# Antibody Fv variants against a HicB-like antitoxin

The target is a HicB-like antitoxin of toxin-antitoxin system domain-containing protein from Pseudomonadota.

Target sequence: MVNLSQYPFEIRPLDEEEGGGFLITFPDFSECISDGETQEEAIRNGLDALRETIAALESTGHPVPEPNSWPVGWIKR

Starting Fv, numbered sequentially along each chain: VH: EVQLVQSGAEVKKPGASVKVSCKASGYTFDIFDMHWVRQAPGQGLEWIGYIKPLNGYATYRRKFQGRVTMTADTSTSTVYMELSSLRSEDTAVYYCARLDLNIFALDYWGQGTLVTVSS VL: DVQVTQSPSSLSASVGDRVTITCRSSQSIPKDNRYNTLSWYLHKPGKAPQLLIYETSNRASGVPDRFSGSGSGTDFTLTISSLQPEDFATYYCQQSMIRLSTFGQGTKVEIK

Co-folded model of the target and the binder:
């Protein structure tokens, strides 16, 4: 069982020309991001995305990144 | 292989609603965002918005806010887009398209669904 | 909202010609923001759009190397170095952001 609180996340405000609101990213995952109108909403949506991403990886037999692992693909493409 | 299969063509009267489906296969449905894009006759592509299937969070282009609703059913790997208060200018081919976060682009598209709004 | 403008709206060309299509965004696209990017698509009648170029200059899988993309800031270019019969289509650029995405109006490439 993976402890979600051990995964760091980053919050960035989005300019009005970007659509406004906030972006949340999880550096240990290459495909786990979300957004929201407020920081609180972005965090809630981000934690939902993190939980479901982990569940999907486990259900398909793929490894779940360890906290603070920072997979090369997400940073470098 | 990744496939997005959309529901069939629809003919609607002004003021009605239409709900288009997009069934996904060949990938982990829950973790990829699904975008909707339309093309009216003689016009270019127009982005409508997207949904995150995993929690139903969606964002819409301002012009569609209040008229469009996107939903997802993870048990059937299907995304829906419902457009209400239809007008003749909503006549278009509607596409679903998957966002690949690694390239941040729409890499797989559905075949399109023609929605015709006429009196 | 961001506007994305393509030019030309249409062009006529022969097989073997070099074709250049431009795309201009009303907002500068930062070089190092992976969630604010410029991509190019090909669209033929009766078919779904097809991704050609992502992140300004990267060819999508299976795309021939006669297609290239370049640009920065607000000005971007798709080049087809030697036009082939299957390249007659409408081309779209797209600026993609997290909560907003915009397509250009399209450029129809027709046989001369």
């Amino acid at each position: 069982m993976v402890n979600l609180s051990q995964y760091p996340f980053e919050i960035r405000p989005l300019d009005e020309e970007e659509g406004g609101g906030f972006l949340i990213t999880f550096p240990d995952f290459s495909e786990c991001i979300s957004d929201g109108e407020t920081q609180e909403e972005a965090i809630r949506n981000g934690l939902d995305a993190l939980r479901e991403t982990i569940a999907a990886l486990e259900s398909t037999g793929h490894p779940v990144p360890e906290p603070n692992s920072w997979p090369v693909g997400w940073i470098k493409r | 292989e990744v496939q997005l299969v959309q529901s069939g063509a629809e003919v609607k009267k002004p003021g009605a609603s239409v709900k288009v489906s997009c069934k996904a296969s060949g990938y982990t449905f829950d973790i990829f965002d699904m975008h909707w894009v339309r093309q009216a006759p003689g016009q270019g592509l127009e982005w409508i918005g997207y949904i995150k299937p995993l929690n139903g969070y969606a964002t819409y282009r301002r012009k569609f806010q209040g008229r469009v609703t996107m939903t997802a059913d993870t048990s059937t790997s299907t995304v829906y887009m419902e457009l209400s208060s239809l007008r003749s200018e909503d006549t278009a081919v509607y596409y679903c398209a998957r966002l690949d976060l690694n390239i941040f682009a729409l890499d797989y598209w559905g075949q399109g669904t023609l929605v015709t709004v006429s009196s | 909202d961001v506007q994305v403008t393509q030019s030309p709206s249409s062009l006529s060309a022969s097989v073997g010609d070099r074709v250049t299509i431009t795309c201009r965004s009303s907002q500068s696209i930062p070089k190092d923001n992976r969630y604010n990017t410029l991509s190019w698509y090909l669209h033929k009648p009766g078919k779904a759009p097809q991704l050609l170029i992502y992140e300004t200059s990267n060819r999508a899988s299976g795309v021939p190397d006669r297609f290239s993309g370049s640009g920065s800031g607000t000005d971007f270019t798709l080049t087809i170095s030697s036009l082939q019969p299957e390249d007659f289509a409408t081309y779209y650029c797209q600026q993609s952001m997290i909560r907003l995405s915009t397509f250009g109006q399209g450029t129809k490439v027709e046989i001369k």

Nothing here has been assayed; all structures and effects on binding are model predictions.

## Light-chain R99L

Against the starting design, the first incumbent, light-chain R99L is predicted to lose heavily on binding. In CDR-L3, the arginine forms salt bridges with target D35 and E37, hydrogen-bonds to the target G20 backbone and lies against target L14 and G19. Leucine can supply neither the charge nor the side-chain hydrogen bonds, which may explain why no reliable complex emerges.

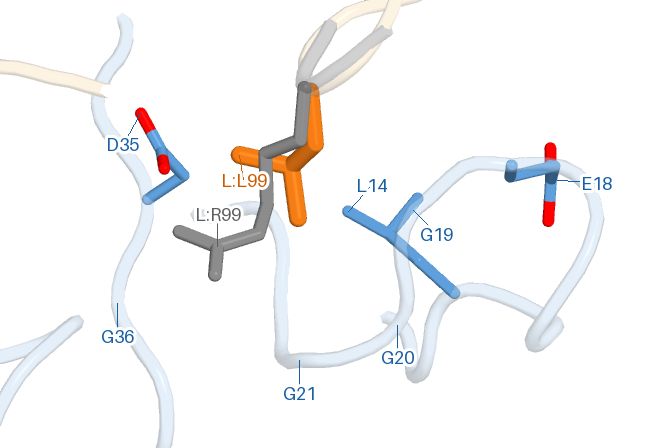
Light-chain R99L laid onto the earlier pose near target L14, G20 and D35, with the old side chain gray, the new one orange and target residues blue. In every panel, a dashed line is a polar contact in that particular model; the text counts only contacts that most of the models share.

## Light-chain R99A

With light-chain R99A, predicted binding drops sharply. The model cannot place this Fv with confidence. A methyl group presumably leaves the arginine's space unfilled and target D35 and E37 without their positive partner.

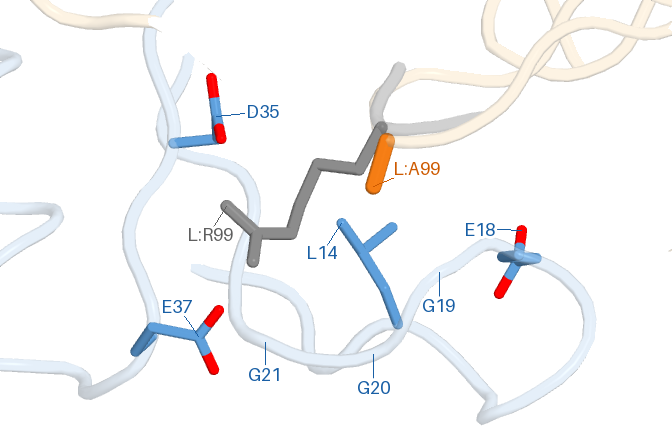
Light-chain R99A laid onto the earlier pose, with target L14, D35 and E37.

## Heavy-chain K52L

The heavy-chain K52L design is predicted to bind far less strongly than the incumbent. This CDR-H2 lysine rests against target S34, and with leucine the binding mode becomes uncertain. That modest contact hardly explains the loss, although removing a positive charge from a loop facing acidic residues may contribute.

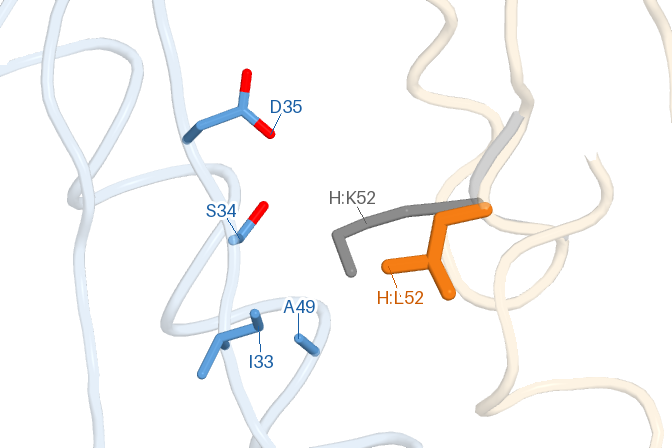
Heavy-chain K52L laid onto the earlier pose, with target I33, S34 and D35.

## Heavy-chain Y50A

For heavy-chain Y50A, computed affinity shows no clear departure from the incumbent. The CDR-H2 tyrosine hydrogen-bonds to target D35, whereas alanine makes no lasting contact. The bond appears dispensable, perhaps because D35 has other partners. The incumbent keeps its tyrosine.

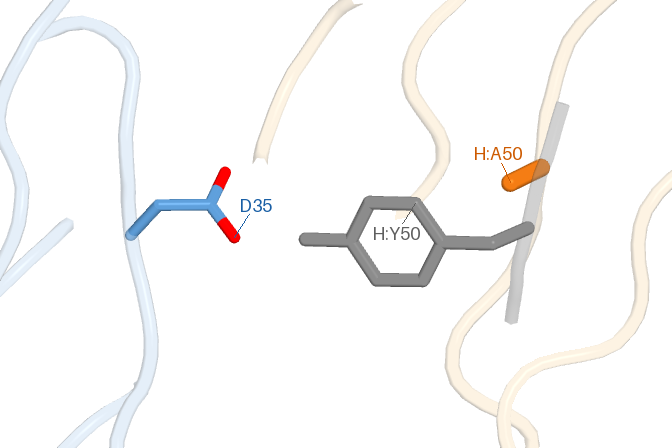
Heavy-chain Y50A with target D35.

## Light-chain R99S

Light-chain R99S behaves in the model as a severely compromised binder. No dependable pose results. Serine is polar but short and neutral, so polarity alone apparently cannot stand in for the salt bridges to target D35 and E37.

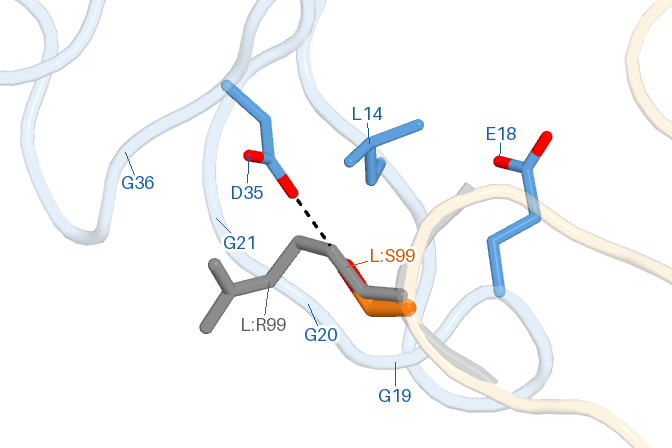
Light-chain R99S with target L14, G19, G20 and D35.

## Light-chain R34M

Predicted affinity for light-chain R34M stays about the same. In CDR-L1, a hydrogen bond to the target W74 backbone gives way to methionine packing against that residue. Elsewhere, heavy-chain R62 gains a salt bridge with target E16, while heavy-chain L101 loses contact with target E31. These and other shifts may cancel out, and the replacement is not kept.

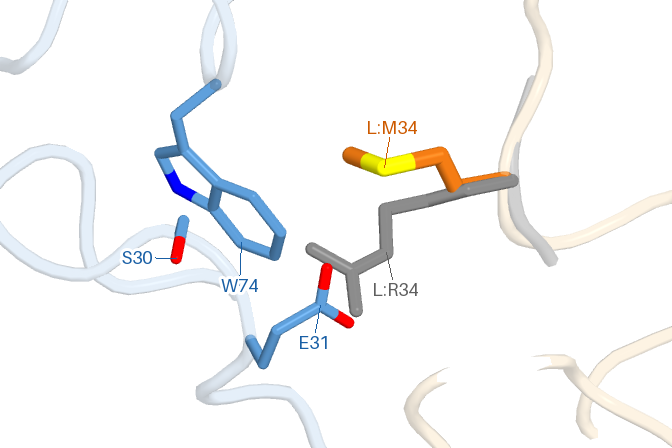
Light-chain R34M, with the old binder laid onto the new pose near target S30, E31 and W74.

## Heavy-chain N55I

Against the incumbent, heavy-chain N55I is expected roughly to tie on binding. The CDR-H2 asparagine only grazes target N45 and D48, while isoleucine sits more closely against them. Nonpolar contact with such polar residues probably earns little, and asparagine stays.

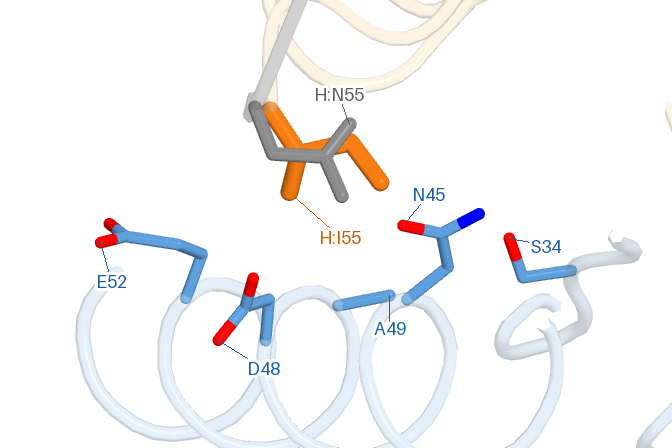
Heavy-chain N55I with target N45 and D48.

## Heavy-chain Y57M

With heavy-chain Y57M, modelled binding hardly moves. The CDR-H2 tyrosine hydrogen-bonds to target D35 and touches target N45; methionine instead meets target G36 and E41. Its flexible chain seems to find comparable packing, and the incumbent stands.

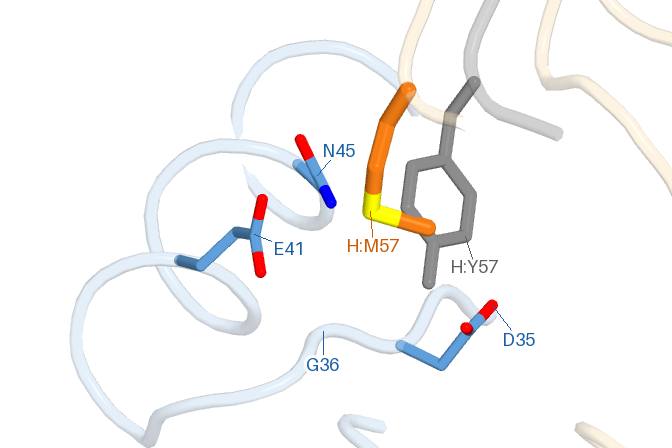
Heavy-chain Y57M with target D35, G36, E41 and N45.

## Heavy-chain K52P

The heavy-chain K52P design is computed to bind much less strongly than the incumbent. Without the lysine that meets target S34, the complex has no well-defined arrangement. Proline may distort CDR-H2, but leucine also fares badly, so loss of the lysine is the simpler inference.

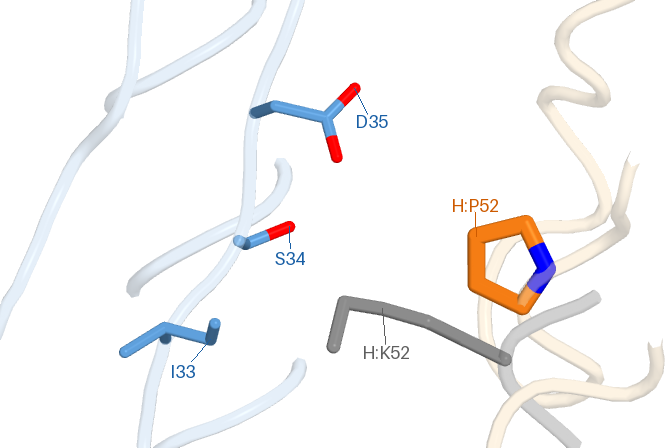
Heavy-chain K52P with target I33, S34 and D35.

## Heavy-chain L54V

For heavy-chain L54V, predicted affinity improves, and this design becomes the incumbent. The CDR-H2 leucine contacts target D48, A49 and E52. Valine keeps only E52, while heavy-chain I31 gains contact with target A56. The shorter side chain may let the neighboring loops settle better against this target helix.

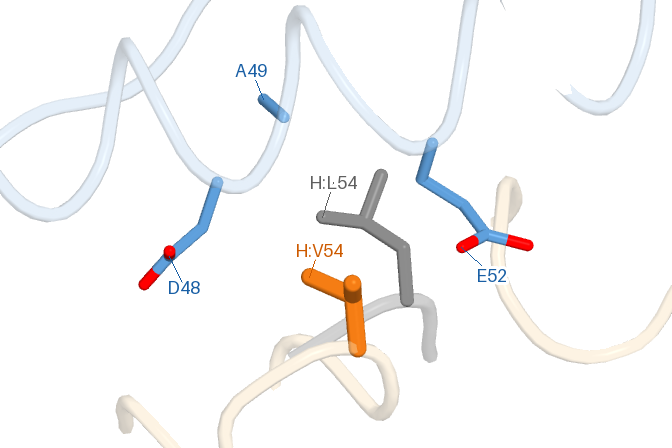
Heavy-chain L54V with target D48, A49 and E52.

## Light-chain M97S

Light-chain M97S behaves in the model as an improved binder and joins heavy-chain L54V in the incumbent. Both residues touch target E18 from CDR-L3. With serine, light-chain R99 adds a backbone-to-backbone hydrogen bond with target E18, and light-chain L100 reaches target E17. Less bulk plausibly lets the loop fit more closely.

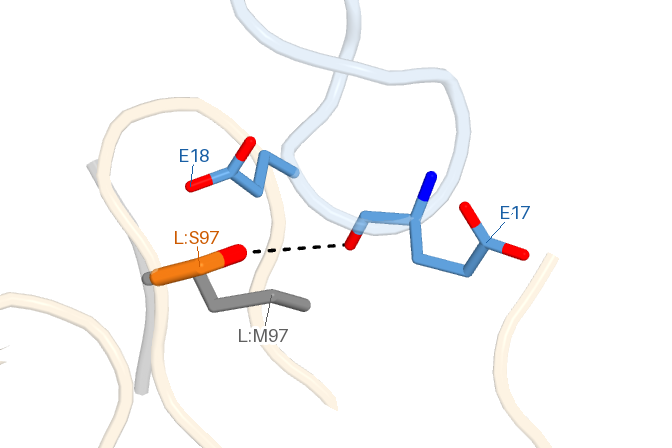
Light-chain M97S with target E17 and E18.

## Heavy-chain K52I

Predicted affinity for heavy-chain K52I falls steeply. In the current incumbent, lysine hydrogen-bonds to the target I33 backbone and lies against target S34. Isoleucine merely touches target I33, and the Fv adopts a different pose. As with leucine and proline, the missing charged amino group is a likely cause.

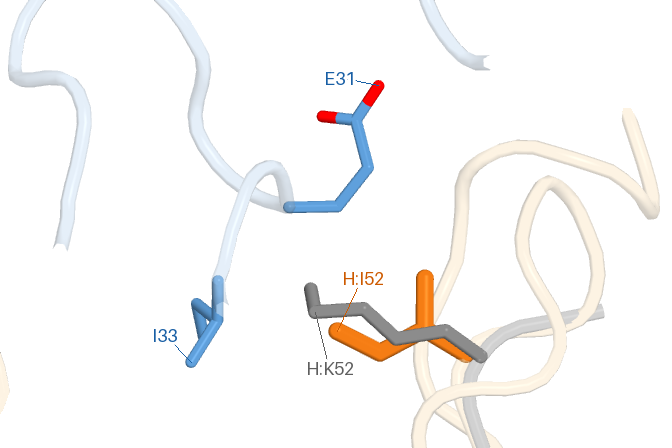
Heavy-chain K52I, with the old binder laid onto the new pose near target E31 and I33.

## Light-chain N33D

Against the incumbent, light-chain N33D is predicted to finish about level on binding. The CDR-L1 asparagine hydrogen-bonds to target E18. Aspartate instead forms a salt bridge with target R12 but brings negative charge close to E18. Attraction and repulsion probably offset each other, and the replacement is set aside.

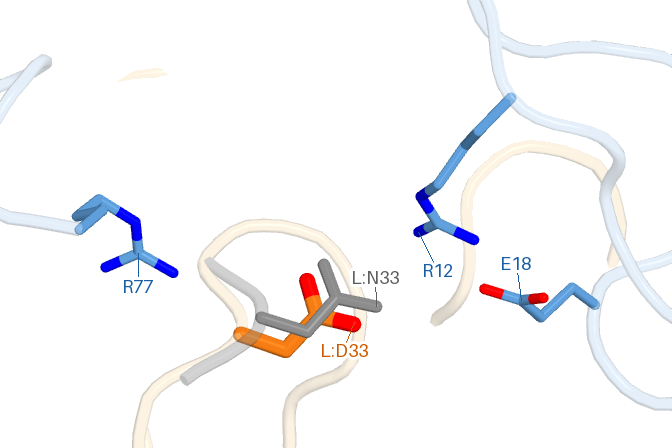
Light-chain N33D with target R12, E18 and R77.

## Heavy-chain D100S

With heavy-chain D100S, computed binding goes up, and the replacement is carried forward. Neither residue at this CDR-H3 position holds a steady contact with the target, so the effect seems indirect. Heavy-chain K52 trades packing for a hydrogen bond with target S34 and gains a salt bridge with target D35.

Against that, heavy-chain Y57 loses its hydrogen bond to target D35, heavy-chain D33 comes near that same acid, and heavy-chain I31 leaves target A56. Removing a negative charge may on balance suit this acidic surface.

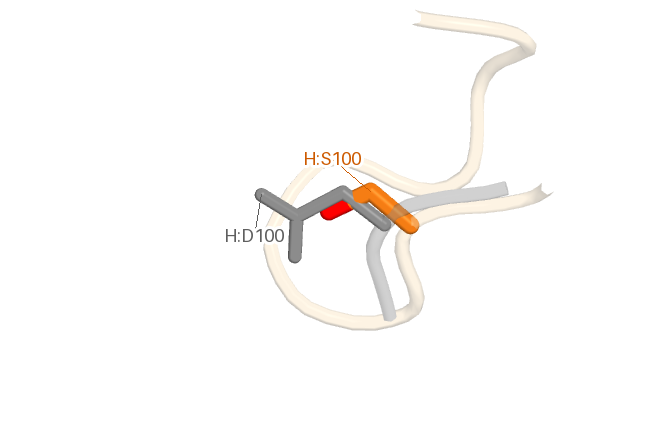
Heavy-chain D100S, with no target residue close enough to draw.

## Light-chain N33D, repeated

Made in the new incumbent, light-chain N33D is predicted to leave binding about as strong as before. Asparagine now only brushes target R12 and E18. Aspartate again pairs with the former at the apparent cost of repelling the latter, and asparagine is retained.

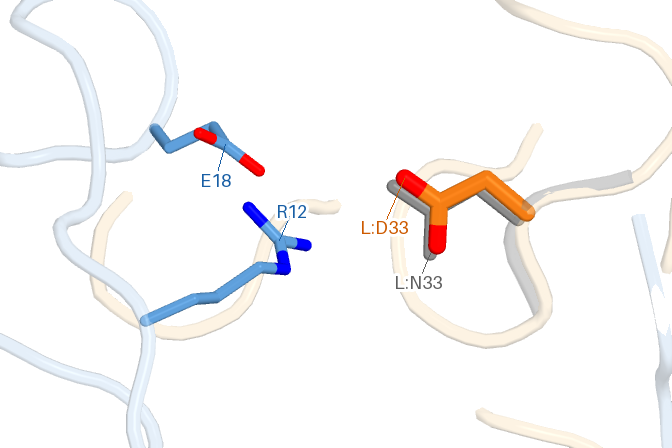
Light-chain N33D with target R12 and E18.

## Light-chain R99T

For light-chain R99T, modelled affinity shows a large decline from the incumbent. The Fv can no longer be placed reliably. Short, neutral threonine presumably cannot both extend along target L14, G19 and G36 and pair with target D35 and E37 as arginine does.

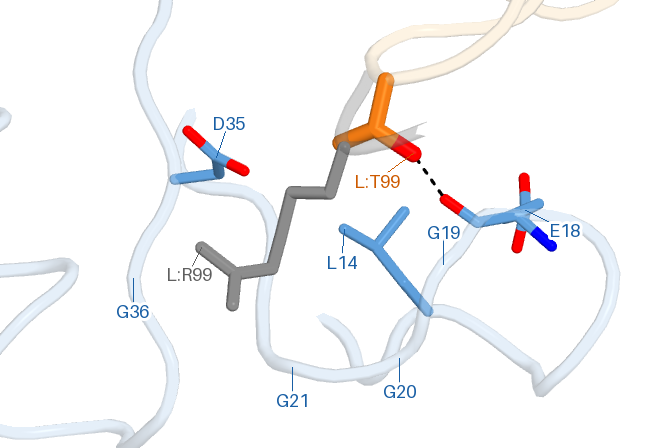
Light-chain R99T with target L14, G19, D35 and G36.

## Light-chain S97R

Light-chain S97R behaves in the model as a weaker binder, so serine stays. Serine hydrogen-bonds to the target E17 backbone and touches target E18. Arginine contacts both residues and forms a salt bridge with E17, but loses the backbone bond. Since methionine also trails serine, small size or that bond appears to matter more here than charge pairing.

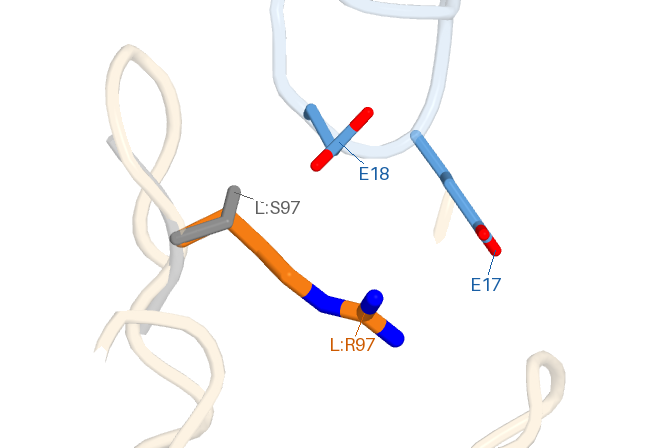
Light-chain S97R with target E17 and E18.

## Overall design and target preferences

The best design combines heavy-chain L54V and D100S with light-chain M97S. It is predicted to bind far better than the start, with a confidently modelled interface.

Final sequence: VH: EVQLVQSGAEVKKPGASVKVSCKASGYTFDIFDMHWVRQAPGQGLEWIGYIKPVNGYATYRRKFQGRVTMTADTSTSTVYMELSSLRSEDTAVYYCARLSLNIFALDYWGQGTLVTVSS VL: DVQVTQSPSSLSASVGDRVTITCRSSQSIPKDNRYNTLSWYLHKPGKAPQLLIYETSNRASGVPDRFSGSGSGTDFTLTISSLQPEDFATYYCQQSSIRLSTFGQGTKVEIK

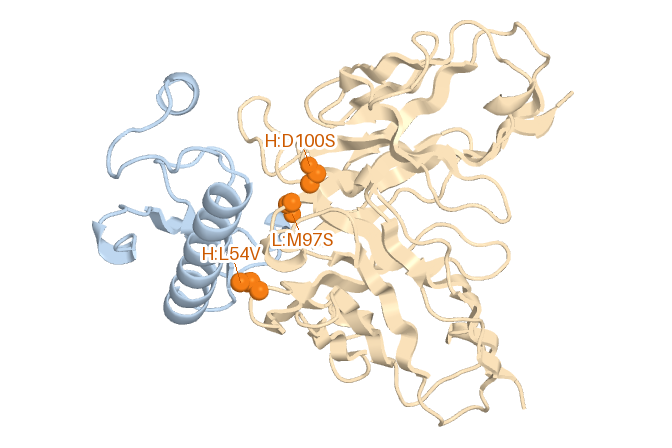
The whole final complex, with the target pale blue, the binder pale orange and the side chains that differ from the start as orange spheres.

The predictions favor well-placed positive charges around target D35. Light-chain R99, which bridges target D35 and E37, and heavy-chain K52, which engages target S34 and D35, appear to carry the interface: every neutral replacement tried at either fares far worse. Around them, light-chain I98 covers target L14 and L23, and light-chain Y35 and heavy-chain L101 cover target I33, although these nonpolar contacts are untested.

The predictions also favor compact side chains nearby: serine at light-chain 97, valine over leucine at heavy-chain 54, and neutral serine over aspartate at heavy-chain 100. Heavy-chain 50, 55 and 57 and light-chain 33 and 34 tolerate the replacements tried without clear gain. The changes to avoid, on these predictions, are removing either basic anchor and adding bulk at light-chain 97, even when that bulk brings a salt bridge.